Editing a nanobody against a Leptospira TonB domain

The target was a TonB C-terminal domain-containing protein from Leptospira wolffii, or a domain of it: MFLGEIDYAEEDIDIRKESCKRLFDRKYPPGYTLDGEGIKISIDFPLSKYYPNSAKKKGIYNCIIYSHVVVTKNNHLAHYCLEENTCGYVPFEDAAGAILVKADYKACMLKGRPIACSQKVPLDFKLVDE

The binder began as this nanobody, numbered sequentially rather than by an antibody scheme: QVQLVESGGGSVQAGGSLRLSCAASGTIDRIYRAGWFRQAPGKEREGVAALNAEDGSTYYADSVKGRFTVSLDNAKNTVYLQMNSLKPEDTALYYCAADVLQGGVRIRNNNYNYWGQGTQVTVSA

Co-folded model of the target and the binder:
Amino acid sequence: MFLGEIDYAEEDIDIRKESCKRLFDRKYPPGYTLDGEGIKISIDFPLSKYYPNSAKKKGIYNCIIYSHVVVTKNNHLAHYCLEENTCGYVPFEDAAGAILVKADYKACMLKGRPIACSQKVPLDFKLVDE
Amino acid sequence: QVQLVESGGGSVQAGGSLRLSCAASGTIDRIYRAGWFRQAPGKEREGVAALNAEDGSTYYADSVKGRFTVSLDNAKNTVYLQMNSLKPEDTALYYCAADVLQGGVRIRNNNYNYWGQGTQVTVSA
């Protein structure tokens, strides 16, 4: 039941996805500690298409996926990980990954120059009108 | 797609008032939080006022406390900034920014995901 939605079948592999342990071991500076602005995230696509239909059918109307991203000084998503799934329903993790891969990024700034950094990026899935 | 459009800017004498509006267009469920920022020529953009719709809390820069009030009408998906007792130092391009829930989905970061193009406020001495 994914007609009209992004296909994110389980066999898709994104080399940027990694475990949070590995991501943290890379020791990128956290964006929130920089004098300036952290990672900027731009969305030019309809987020509404990323709510899994299967979650709607199961009555799962509230989920937060806590992710982390690493963005290079050249505005590219280098890595991401999914740290926590508050509802335990895995299709939200697939949706979160698809959003993160499709989004556009601007690197952290330090003293007016872009640098590679890491940042926590929660994704909320919440239906209020059901 | 989601767009934020500011209005209500203009020229006013010192001591006057203006009310800025920021309407969110496109398919959105609600505004979670919103903020107003301003930038004068040659200066860095600064936060002016913010509102968290989830708990109703507000923030104001010290330079505007007691003079500016931020508010939100979720029925109209519109954020307001009431600016009273305006000073020439308030002259700037004013931007709204917001985080919205769209089709049940929101992505959060330490910055807002959607920004308006800005509306000019000019306060004459």

At the site, the binder's CDR3 lay along a target strand, with G104, R106 and R108 making backbone hydrogen bonds to target K126, D124 and P122. Between them, V105 and I107 reached into hydrophobic surface, including target I41, I43, L47, L123 and F125.

All structures and outcomes here came from computation, and none from experiment. Each variant was compared with the template, meaning the best design up to that point.

1. With Y32L in CDR1 and R108V in CDR3, predicted affinity fell sharply. Binder Y32 had no stable contact, whereas R108 had rested against target P122 and formed a salt bridge with D124. Valine cannot pair with an acid, a plausible cost, but the variant could not be placed reliably.

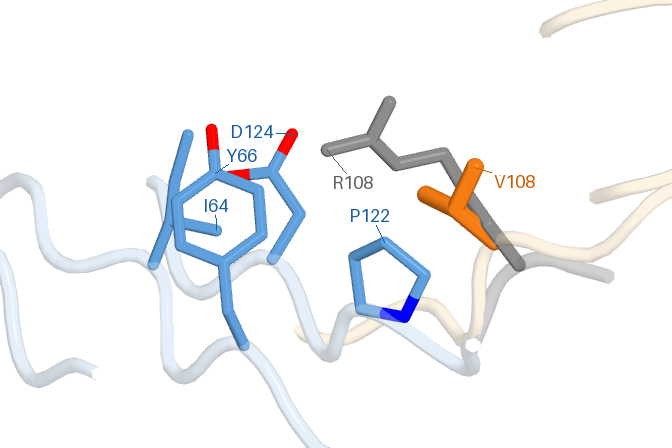
R108V beside target P122 and D124, with the old side chain gray, the new one orange and target residues blue. Each close-up shows one of several predicted models, with close polar atoms joined by dashes; a bond that most other predictions lack is treated as absent in the text.

2. R106W with N110S was expected to hurt badly. The edits removed the other arginine paired with target D124 and the amide that hydrogen-bonded to target Q119. No dependable pose emerged, and either loss could have mattered.

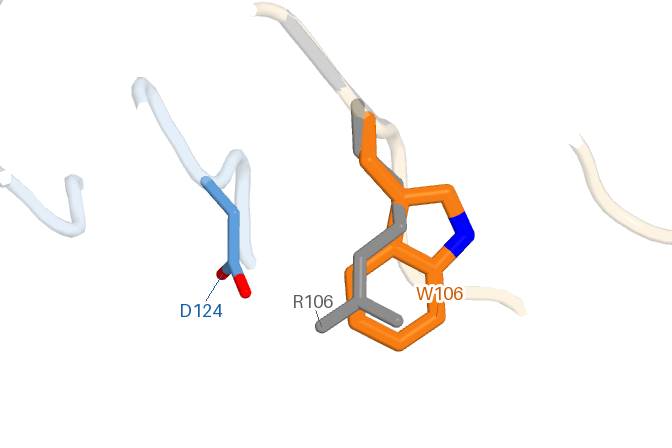
R106W beside target D124.

3. R106H and R108I replaced both arginines, and predicted affinity fell steeply. Their backbone hydrogen bonds survived, but both salt bridges to target D124 vanished, and neighboring V105 and I107 lost some packing. Strand pairing alone was apparently not enough.

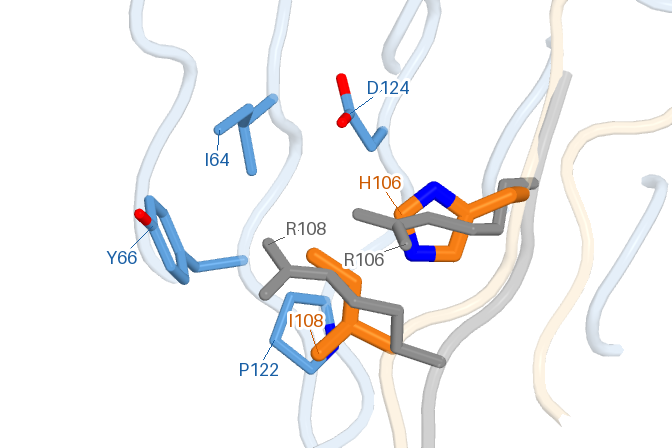
R106H and R108I near target I64, Y66, P122 and D124.

4. Next came G103Y and Y114L, which lowered predicted affinity. The new tyrosine lay against target K126 and V128, while leucine gave up the contact Y114 had made with target I43. The pose also shifted, costing hydrogen bonds to target F45 and L47, so the losses may have outweighed the added packing.

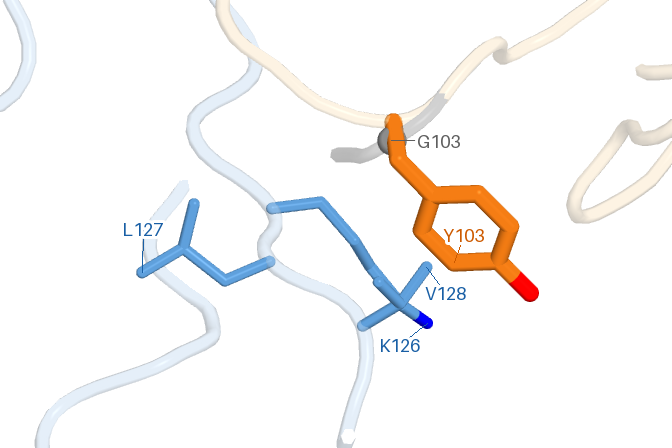
G103Y near target K126, L127 and V128, with the old binder laid onto the new pose.

5. G103P alone brought a large fall in predicted affinity. Glycine had only grazed the target, and the variant had no trustworthy pose. Proline restricts the backbone, so the loop probably needed flexibility just before its paired segment.

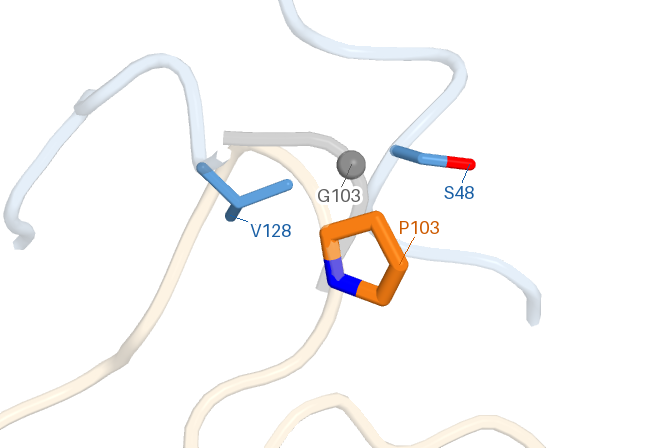
G103P near target S48 and V128.

6. With Q102S, predicted affinity rose, and this variant became the template. Glutamine had packed against target L47 and hydrogen-bonded to its backbone, whereas serine merely brushed L47 and S48. The contacts did not explain the gain.

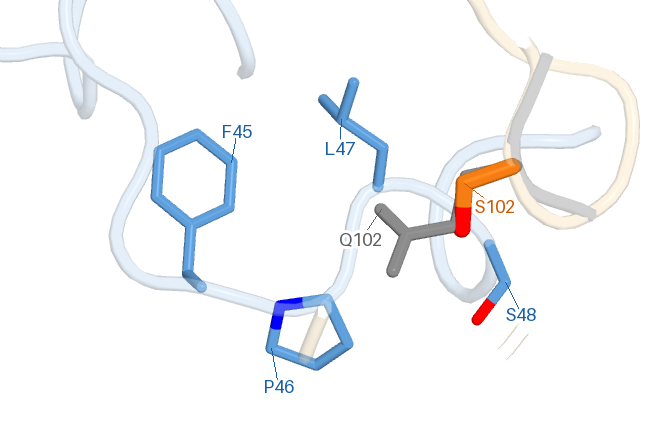
Q102S beside target F45, P46, L47 and S48.

7. Combining D29E in CDR1 with G103R was expected to hurt greatly. Both original residues had touched the target only lightly, and no convincing pose remained. Another setback without G103 suggested that its backbone freedom mattered, although D29E may have contributed.

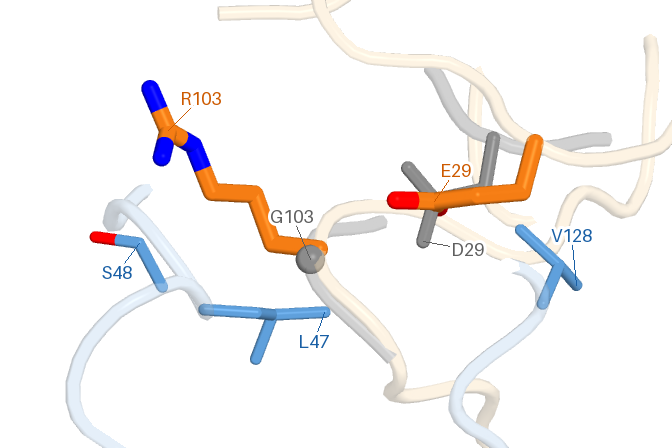
G103R and D29E near target L47, S48 and V128.

8. G104S and I107K sent predicted affinity far down. G104 had paired with the backbone of target K126, and I107 had nestled against target I43, I99 and L123. Burying a charge there would probably be costly, but the pose was uncertain and the edits were not separated.

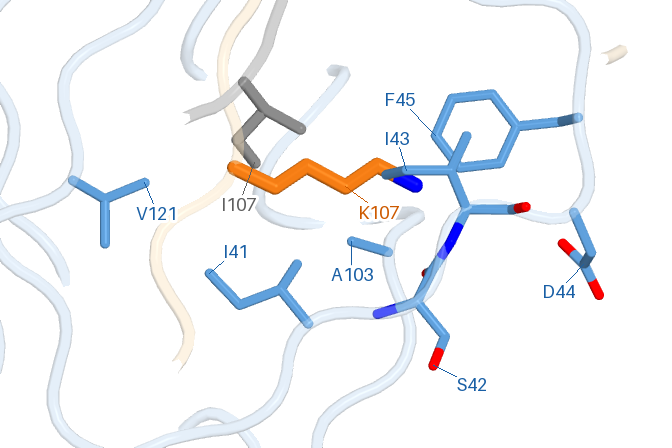
I107K near target I41, I43, F45 and V121, with the variant laid onto the earlier design's pose.

9. R30I and N110K were together expected to help, and both entered the template. In CDR1, R30 had sat near the like charge of target K126, while isoleucine packed against target V128, plausibly trading repulsion for hydrophobic contact. Position 110, by now only skimming target E37, stayed peripheral as lysine. Its neighbors N109 and N111, however, gained hydrogen bonds to target I39, Q119 and E37, so either edit could have contributed.

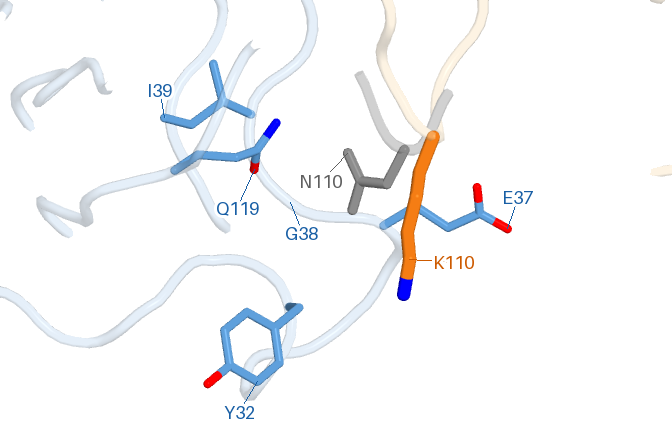
N110K near target Y32, E37, I39 and Q119.

10. After A53T in CDR2 and I107V, predicted affinity rose, and both were carried forward. Position 53 had no lasting contact before or after. The smaller valine still met target L123 but no longer packed against I43 or I99. The position stayed hydrophobic, though the contacts left the improvement unexplained.

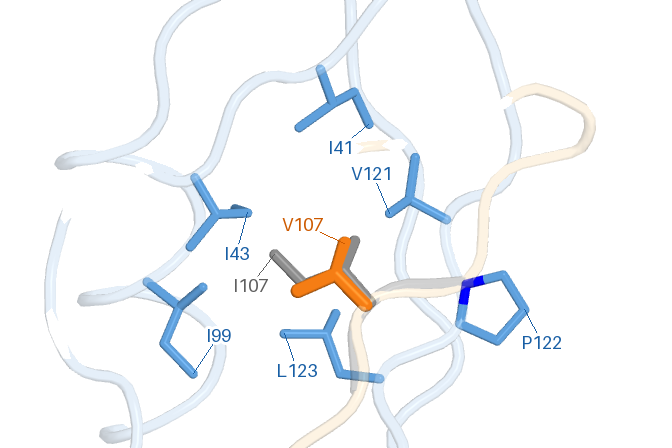
I107V among target I43, I99, V121 and L123.

11. I30L with G104L was expected to hurt severely. L30 loosened the contact with target V128. L104 kept its backbone bond and added packing against target Y51 and L127, yet binder N113 lost its hold on target I41. A bulky replacement for glycine may have strained the loop.

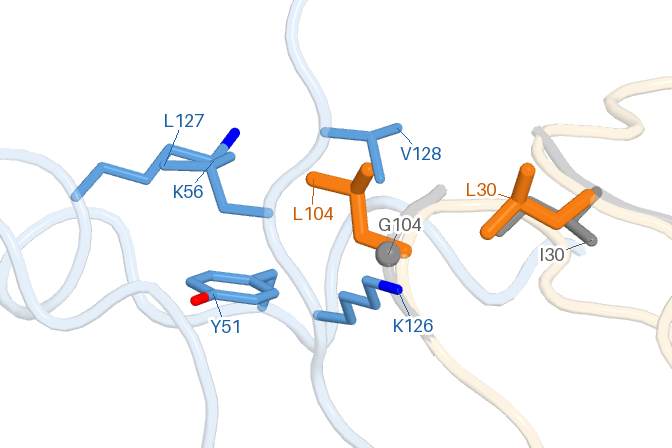
G104L and I30L near target Y51, K126, L127 and V128.

12. The single edit N113G made predicted affinity fall. Asparagine had covered target I41 and I43, which glycine hardly reached. Binder N109 and N111 also lost hydrogen bonds to target Q119 and E37. Despite some new packing elsewhere, this end of CDR3 seemed to need the side chain's support.

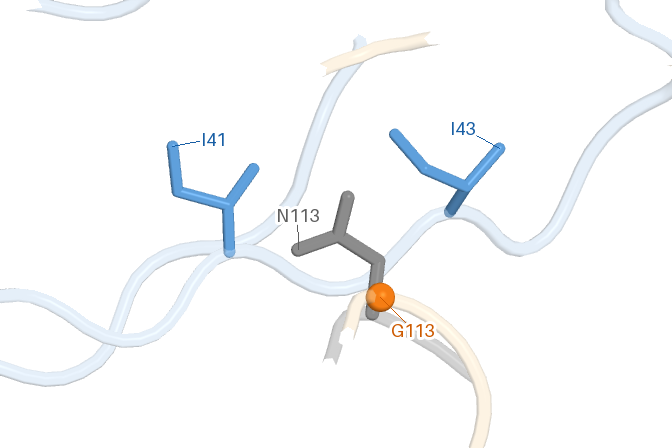
N113G beside target I41 and I43.

13. For G104P with Y114S, predicted affinity fell a long way. Proline met target S48 and L127 and retained the bond to K126, but serine lost the tyrosine's contact with target I43. The binder shifted, and Q1 came away from target D44 and F45. A stiffer loop and the missing ring were both plausible causes.

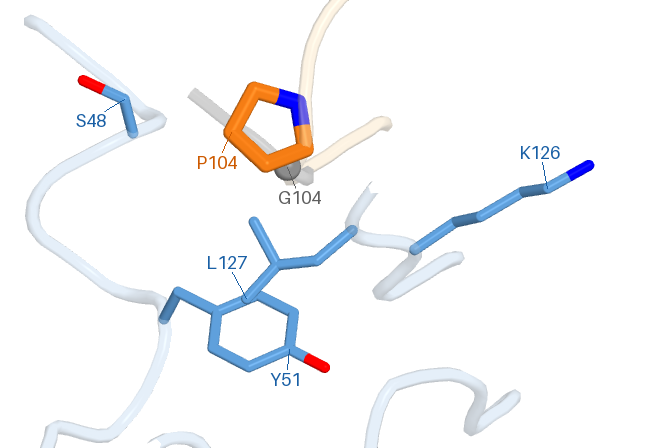
G104P near target S48, Y51, K126 and L127.

14. R106K and K110Y were expected to hurt. Tyrosine leaned on target Y32, as lysine had in the template, while binder I30 and L101 lost packing. K106 kept its charge and backbone bond but made no salt bridge with target D124, suggesting that arginine's longer reach and forked tip mattered.

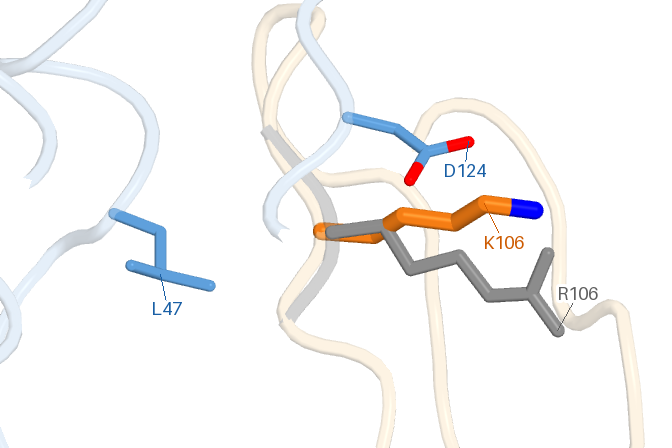
R106K near target L47 and D124.

15. With I30R and S102N, predicted affinity fell heavily. Restoring arginine weakened the contact with target V128. Asparagine regained packing against target L47, but binder Q1 lost its contacts with target D44 and F45. This fitted the earlier gains with I30 and S102, without showing which mattered more.

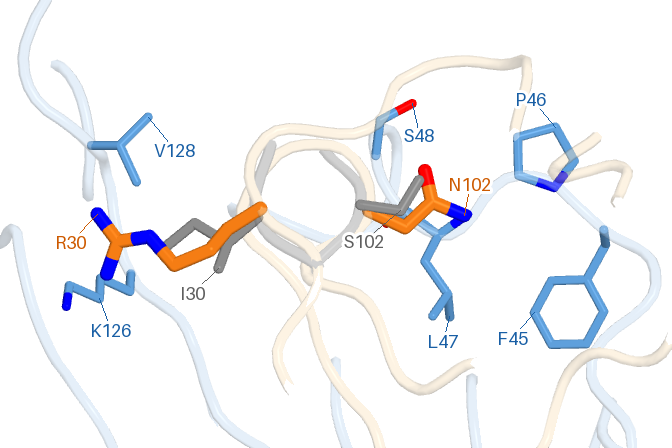
S102N and I30R near target F45, L47, K126 and V128.

The best design was variant 10, carrying R30I, A53T, Q102S, I107V and N110K, with a confidently modelled interface and predicted affinity far above the start: QVQLVESGGGSVQAGGSLRLSCAASGTIDIIYRAGWFRQAPGKEREGVAALNTEDGSTYYADSVKGRFTVSLDNAKNTVYLQMNSLKPEDTALYYCAADVLSGGVRVRNKNYNYWGQGTQVTVSA

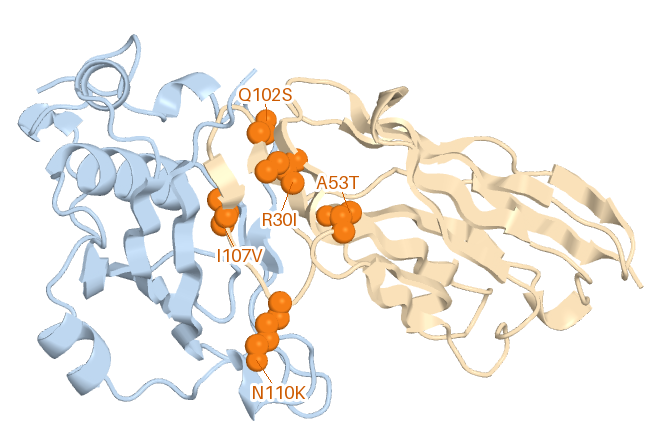
The final complex, with the target pale blue, the binder pale orange and side chains changed from the start as orange spheres.

So what did this target want? The predictions favored a CDR3 paired with the target strand from P122 to K126, with arginines at binder positions 106 and 108 engaging target D124. They favored compact hydrophobic residues at 105 and 107, and N113 and Y114 covering the patch at target I41 and I43. Serine was preferred at 102, and isoleucine at 30 appeared to suit target V128, though it was never tested alone.

The things to avoid, judged mostly from paired edits, were replacing glycine at 103 or 104, giving up either salt bridge, putting a charge at 107, and shrinking 113 or 114.